# Tuning a nanobody against a Thermoprotei metallopeptidase-like protein

The starting design is a nanobody (VHH) modelled against a metallopeptidase-like protein from Thermoprotei, where it covers a helix and the neighbouring strands and loops. Every structure and outcome here comes from computation rather than measurement.

Target sequence: MQVLKLEKAEDVKKLALRINKEANMGIDLNKVVFLRSRNSKTTAIARTLTLPPQWRYVLGEDILYIVEVVSEKFDNLECNDKIFVITHELMHIPRTMKGLRNHNYKGFKQIRRISKELAKELC

Starting nanobody: EVQLVESGGGLVQPGRSLTLSCAASGFLLRNFLTGWYRQAPGKQRELVAAIILDTTGAADSVKGRFTISRDNAKNSIYLQMNSLRPEDTALYYCAAHDLIDTHEEYWGQGTQVTVSS

In silico complex, binder last:
């Protein structure tokens, strides 16, 4: 059985910082941990997770979110698709840094246009 | 098989110190959100200290007195408890949360800490 492997995804963090700035998303990415997984059981390409409230509080609000990319599904994407995926995951994080936006948030209707514009600058 | 095994509990006088240890097998603690809970008789279980990657923290009730640490080579976490008080008397549990795959919580059996004169 293959074992889950996690590592920090500094390349994803660098793209996320550029996306956050260019799209004026207003997220404090110093409170977001970016991870790359291998052998994950998820079917998703990437995920945005919040820490349980008790854990966030005990950790002094220094880490609020985890953004994970699944290596097997993410790493070989073209640049514009990587921008789409990362923008999508960051869009779950509200400016207040409290809770998670679900896919009913109106910004997700504009995600393809926004990510295309970002890709022109970032790819 | 996943296991968390606590040790280091005991009876101590107020003002003294104890170190609790939690050794994990079957998974790597560094991949998990890990920490220490405690439960006193008649009270709800509470998280008192936590660690994820390089970030640590402690609950307000024990801040400044309790410190969590992790040794990746030994696949273990520790709780250093200083200036112990009678209200710290509780069963202390090591816990690990798989936030990535299963969202499961794994728990040890607990180690008793009793602070009494």
């Amino acid at each position: 059985m293959q074992v889950l492997k996690l590592e920090k995804a500094e390349d994803v963090k660098k793209l996320a910082l550029r996306i956050n700035k260019e799209a004026n998303m207003g997220i404090d990415l110093n409170k977001v941990v970016f991870l790359r997984s291998r052998n994950s059981k998820t079917t998703a390409i990437a995920r945005t997770l919040t820490l349980p409230p008790q854990w966030r509080y005990v950790l002094g609000e220094d880490i609020l979110y985890i953004v994970e990319v699944v290596s097997e599904k993410f790493d070989n994407l073209e640049c514009n698709d990587k921008i789409f995926v990362i923008t999508h995951e960051l869009m779950h994080i509200p400016r207040t840094m409290k809770g998670l936006r679900n896919h009913n948030y109106k910004g997700f209707k504009q995600i393809r246009r926004i990510s295309k514009e970002l890709a022109k600058e970032l790819c | 098989e996943v296991q968390l095994v606590e040790s280091g509990g005991g009876l101590v006088q107020p003002g003294r110190s104890l170190t609790l240890s939690c050794a994990a097998s079957g998974f790597l603690l560094r991949n998990f959100l890990t920490g220490w809970y405690r439960q006193a008789p008649g009270k709800q279980r509470e998280l008192v200290a936590a660690i994820i990657l390089d970030t640590t923290g402690a609950a307000d009730s024990v801040k400044g007195r309790f410190t969590i640490s992790r040794d990746n080579a030994k696949n273990s976490i520790y709780l250093q408890m200083n200036s112990l008080r009678p209200e710290d008397t509780a069963l202390y549990y090591c816990a690990a949360h798989d936030l990535i795959d299963t969202h499961e919580e794994y728990w040890g059996q607990g180690t008793q800490v009793t602070v009494s004169s």

Residues are numbered sequentially along each chain, without an antibody numbering scheme. The target helix presents W55 to binder residues L33, Y37, L47, A50 and H97, while binder A58 and D60 hydrogen-bond to target V58 and Y57, respectively. In the binder's CDR1, N31 rests against target L6, and in CDR2, D54 forms a salt bridge with target K8. In CDR3, L99 meets target P52, I100 lies against target L4, L6 and E68, and D101 hydrogen-bonds to the target loop at S40 and K41.

Each step mutates the current lead, the best design so far.

## 1. A50Y

What does A50Y in CDR2 do to the starting design?

Predicted affinity falls sharply, and the mutation is dropped. Binder A50 fits against target W55 and L59, whereas the tyrosine variant cannot be placed reliably. A space that suits a methyl group probably has no room for a ring.

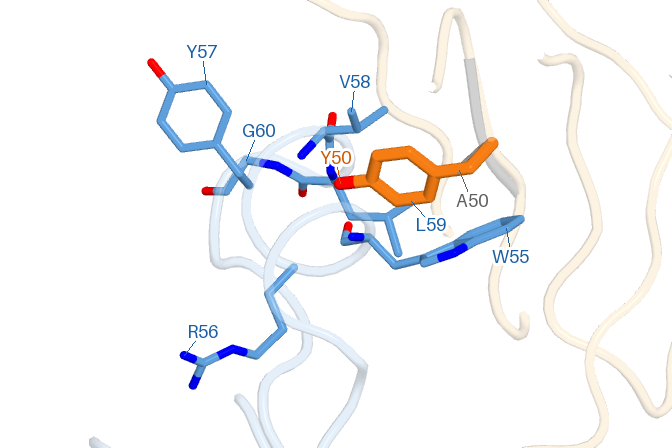
A50Y is laid onto the earlier pose, with the old side chain gray, the new one orange and target residues, including W55, V58 and L59, blue. Throughout, dashed lines are the polar contacts of just the one model drawn; the text follows the consensus of the predictions, so the two can differ.

## 2. G57V

How does the design respond to G57V, also in CDR2?

It becomes a far poorer predicted binder, so glycine stays. Binder G57 only grazes target V58 and L59, yet valine leaves no dependable model of the complex. A branched side chain may crowd the helix or disfavor a backbone shape that glycine allows.

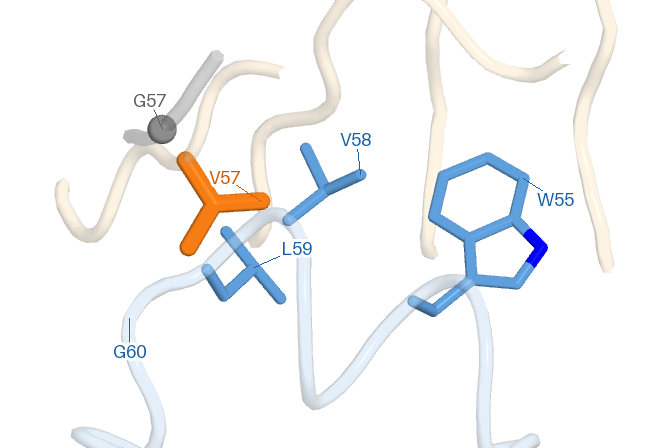
G57V is laid onto the earlier pose beside target W55, V58, L59 and G60.

## 3. G57S and D101G

What follows when G57S is paired with D101G in CDR3?

The pair is computed to be strongly unfavorable and is discarded. Binder S57 gains a hydrogen bond to the backbone of target V58, but binder A58 and D60 lose theirs to the helix. G101 also gives up the aspartate's bonds to target S40 and K41. Either mutation could account for the loss.

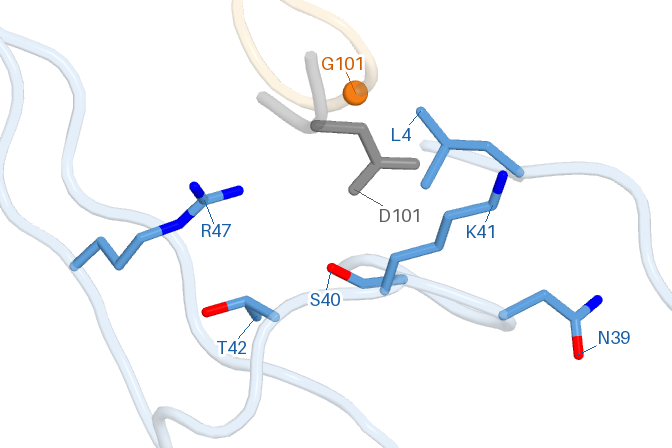
D101G is shown with target L4, S40, K41 and R47.

## 4. L33F

Does L33F in CDR1 change the prediction?

Predicted affinity is about the same, and the current lead keeps leucine. Phenylalanine retains the contact with target W55 and reaches target L51 and I66, while binder I52 also gains contacts. Losses elsewhere, including binder N31 against target L6 and binder I100 against target L4, may cancel that benefit.

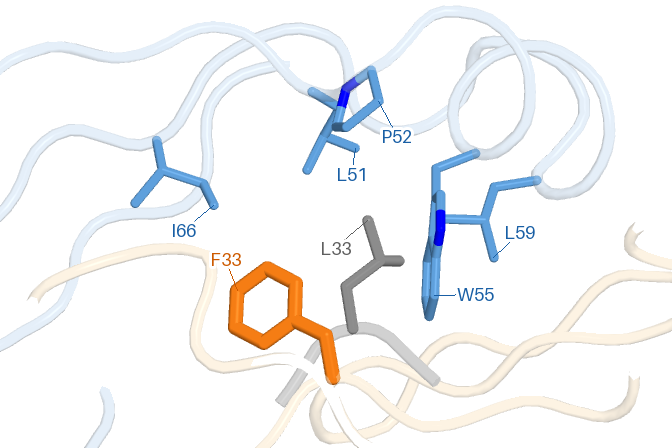
L33F is shown with target L51, W55 and I66.

## 5. L99D

What is the effect of L99D in CDR3?

The mutation is predicted to be severely damaging and is set aside. Binder L99 lies against target P52, but with aspartate no trustworthy binding arrangement emerges. This target patch is nonpolar, so burying a charge there probably costs hydration with little in return.

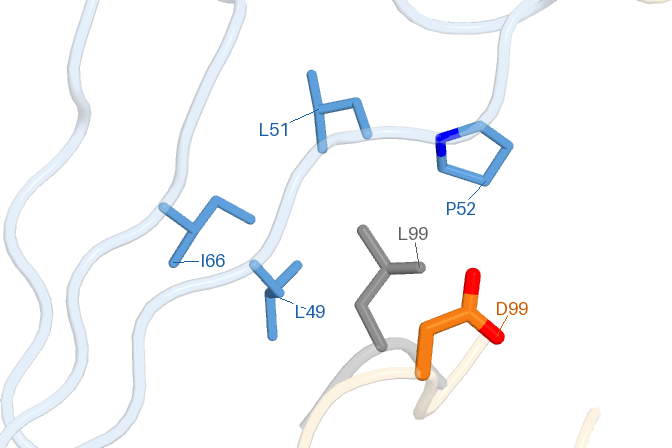
L99D is shown with target L49, L51, P52 and I66.

## 6. A50F and L53H

How do the CDR2 mutations A50F and L53H fare together?

Predicted affinity falls steeply, and the starting design remains the current lead. Binder A50 touches target W55 and L59, and binder L53 touches target V33 and L35, but the variant's placement is too uncertain to compare. Crowding at position 50 would fit step 1, although the more polar histidine may contribute.

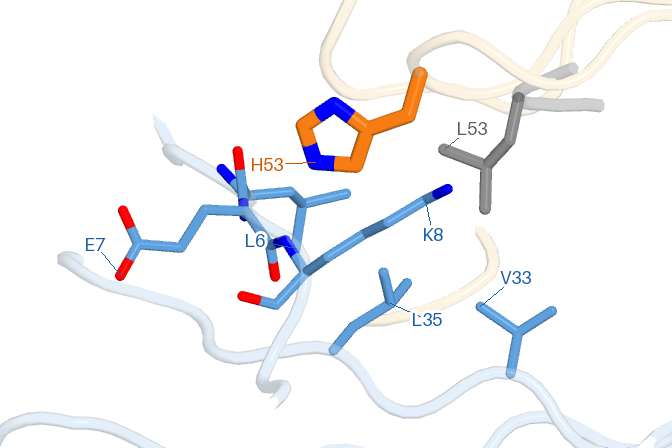
L53H is shown with target L6, K8, V33 and L35.

## 7. H97Y

What happens with H97Y in CDR3?

Predicted affinity rises, and this variant becomes the current lead. Histidine contacts target W55, while tyrosine covers both W55 and P52. Nearby, binder A95 and E105 engage target W55, and binder I52 meets target L59. Aromatic rings sit well against proline, so the larger ring plausibly completes the enclosure of this patch.

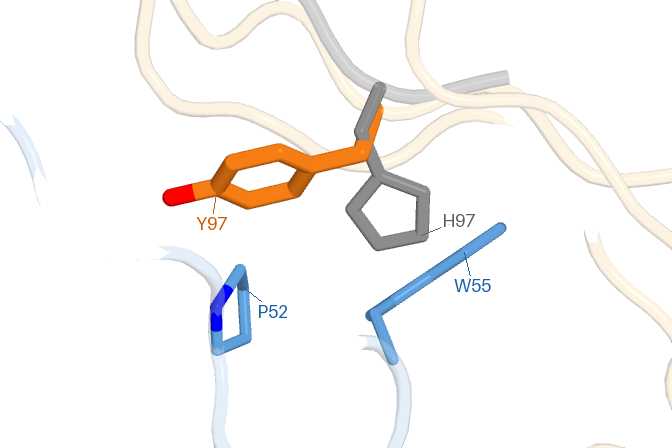
H97Y is shown with target P52 and W55.

## 8. N31S

With Y97 in place, what does N31S in CDR1 do?

The variant is a better predicted binder, and S31 is carried forward. In the current lead, asparagine hydrogen-bonds to the backbone of target L4. Serine bonds to the backbones of both L4 and L6 and also touches target K5, while binder L28 reaches target V3. The shorter side chain seems to let CDR1 settle along the strand.

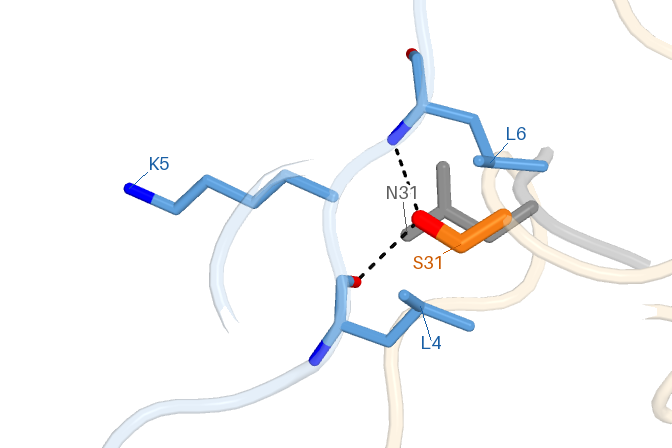
N31S is shown with target L4, K5 and L6.

## 9. L33I and I52F

What comes of combining L33I in CDR1 with I52F in CDR2?

The pair is predicted to be advantageous, and both mutations join the current lead. Binder I33 keeps target W55 and adds L51, while binder F52 rests against target I66, which isoleucine only brushed. Binder Y37 and D60 gain hydrogen bonds to target Q54 and Y57, though binder A58 loses its backbone bond to target V58. Better filling of the hydrophobic surface is a likely cause, but neither mutation can be credited alone.

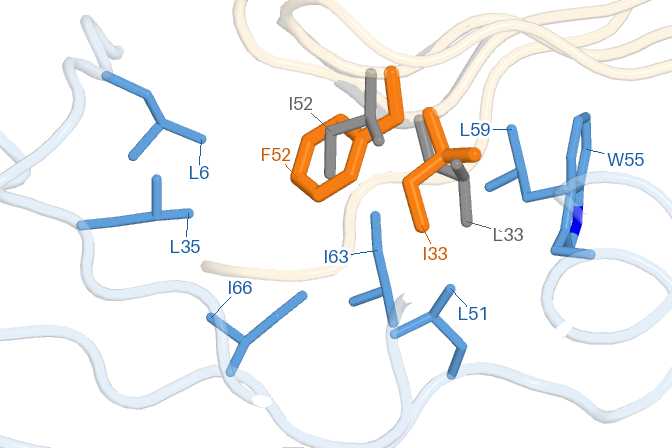
L33I and I52F are shown with target L51, W55, L59 and I66.

## 10. E105D

Does E105D in CDR3 make a difference?

It is predicted to be tolerated, with no real change, and glutamate stays. Binder E105 leans on target W55, which the shorter aspartate scarcely reaches. That contact therefore appears to contribute little.

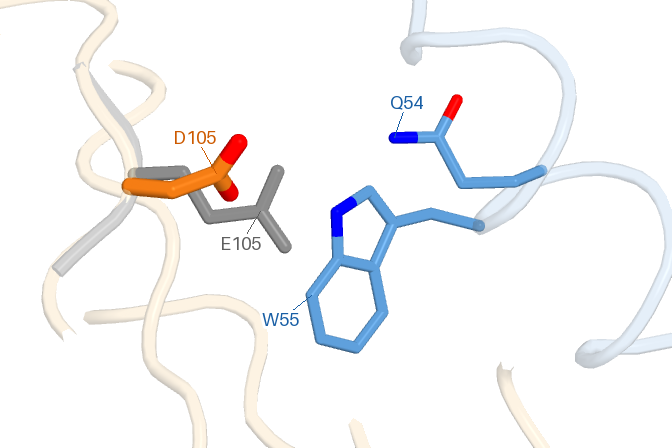
E105D is shown with target Q54 and W55.

## 11. A50V and I100W

How does the current lead take A50V in CDR2 together with I100W in CDR3?

It becomes a poorer predicted binder, and neither mutation is kept. Binder V50 touches the same helix residues as alanine. W100 retains the backbone hydrogen bond to target R47 and spreads onto target L35, L49 and I66. However, binder S31 loses its bond to target L6, and binder Y37 its bond to target Q54. Extra bulk at either site may push these partners apart.

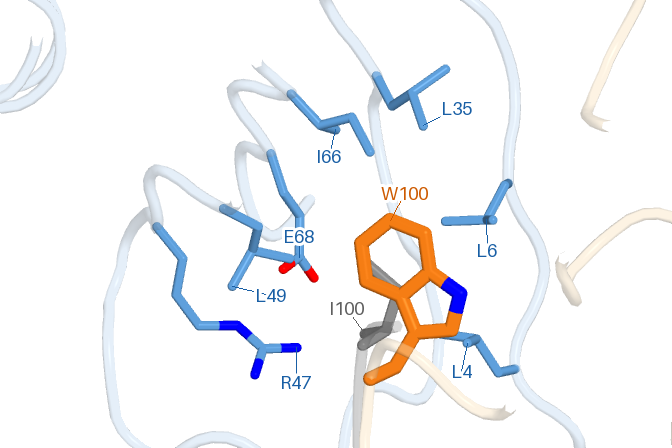
I100W is shown with target L4, L6, L35, R47, L49, I66 and E68.

## 12. I33R and G57A

What results from I33R in CDR1 plus G57A in CDR2?

The combination is computed to be highly unfavorable and goes no further. Binder I33 contacts target L51 and W55, and binder G57 skims the helix, but the variant has no reliable fit. A charge in that hydrophobic patch is a plausible cause, though step 2 suggests that losing glycine could also matter.

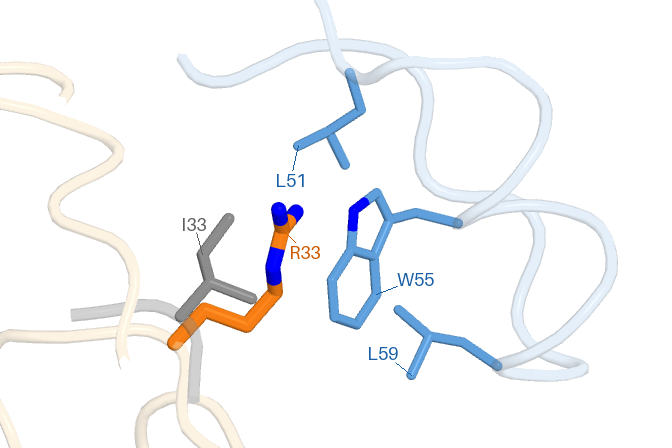
I33R is shown with target L51, W55 and L59.

## 13. T56Y

Where does T56Y in CDR2 leave the design?

Predicted affinity holds roughly level, so threonine remains. Either side chain makes only glancing contact with target L59, which suggests a position at the edge of the interface. New contacts elsewhere, including binder F52 with target L6 and L35, bring no clear benefit.

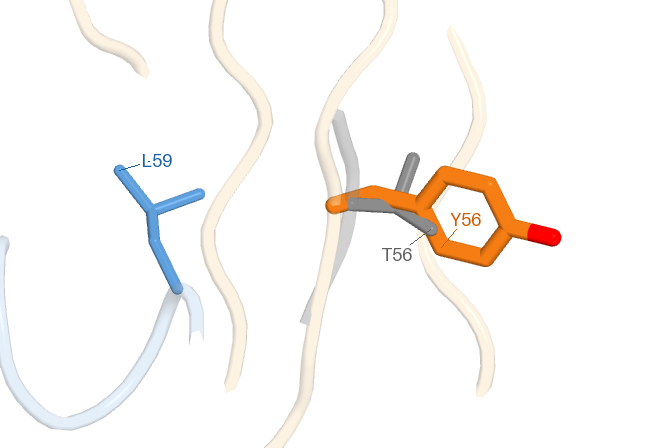
T56Y is shown with target L59.

## 14. A95F and D98M

What do A95F and D98M do together in CDR3?

Predicted affinity falls a long way, and both are dropped. Binder F95 still meets target W55, and M98 makes fuller contact with target L4 than aspartate does. Despite gains elsewhere, binder Y37 loses its hold on target Q54 and W55, and binder I33 leaves target L51. The new ring may displace Y37 from the tryptophan, but this step does not separate the mutations.

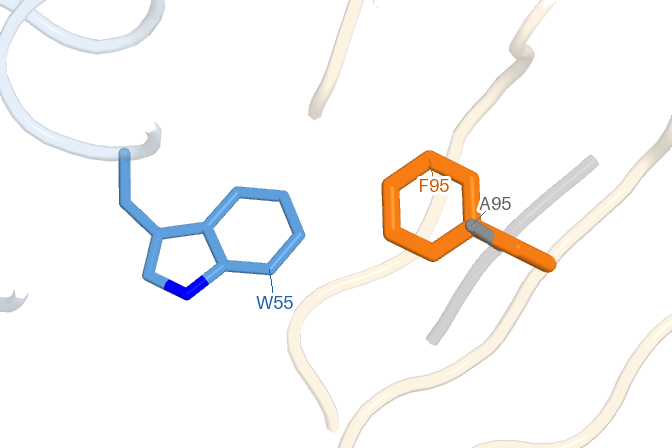
A95F is shown with target W55.

## 15. T56V and A58V

How does a variant with T56V and A58V in CDR2 compare?

The pair is computed to be about neutral, and the current lead stands. Before and after, binder position 56 only skims target L59, and position 58 only skims target V58. The valines probably bury too little surface to matter.

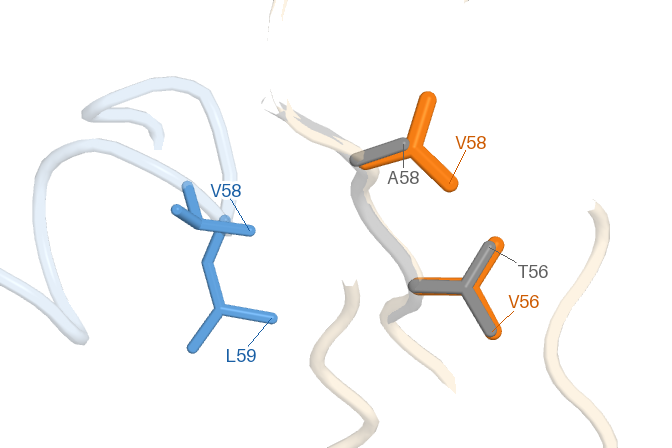
T56V and A58V are shown with target V58 and L59.

## 16. I33Y

What is the outcome of I33Y in CDR1?

The variant is a much poorer predicted binder, so isoleucine stays. Tyrosine keeps target L51 and W55 and adds L59 and I66. Meanwhile binder Y37 loses target W55, binder F52 loses target I66, and the salt bridge from binder D54 to target K8 breaks. Since phenylalanine is tolerated in step 4, a ring alone is an unlikely explanation. The added hydroxyl, or competition with the larger F52 and Y97 now present, may be responsible.

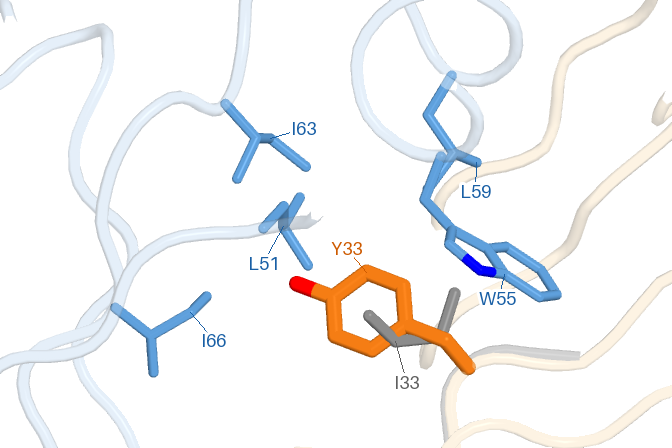
I33Y is shown with target L51, W55, L59, I63 and I66.

## What this target wants from a binder

The best design overall is the one from step 9. It carries N31S, L33I, I52F and H97Y, has a confidently modelled interface, and is a far better predicted binder than the start.

Final nanobody: EVQLVESGGGLVQPGRSLTLSCAASGFLLRSFITGWYRQAPGKQRELVAAIFLDTTGAADSVKGRFTISRDNAKNSIYLQMNSLRPEDTALYYCAAYDLIDTHEEYWGQGTQVTVSS

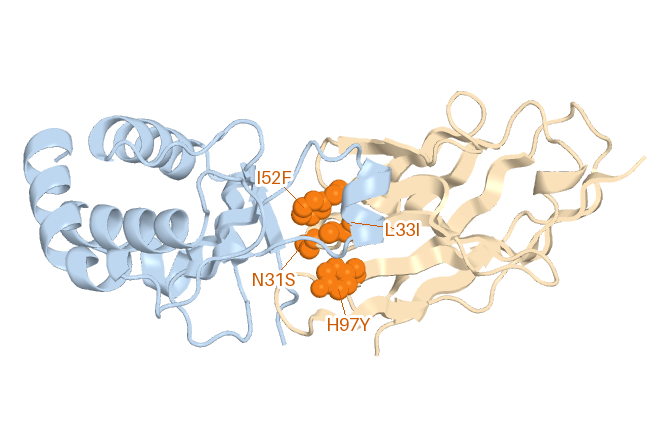
The whole final complex is shown with the target pale blue, the binder pale orange and the side chains that differ from the start as orange spheres.

The predictions favor a close, largely hydrophobic enclosure of target W55 and its neighbours. The binder builds it from tyrosines at 37 and 97, aliphatic side chains at 33 and 47, and small alanines at 50 and 95. Binder I33 and F52, favored as a pair, extend the cover to target L51 and I66, and nonpolar L99 lies against target L49 and I66.

Around this core, the favored design has a small hydrogen-bonding serine at 31 facing the backbone of target L4 and L6, with binder I100 against the same residues. It also keeps aspartate at 54 for target K8 and at 101 for target S40 and K41, although neither is tested alone. Binder positions 56, 58 and 105 tolerate the substitutions tried.

The predictions argue against a large ring at binder position 50, valine in place of G57, a negative charge at 99 and tyrosine at 33 in the final setting. Extra bulk at 95 or 100 is suspect too, though seen only alongside other mutations. Overall, they favor side chains that fill the available space while leaving neighbouring interactions largely intact.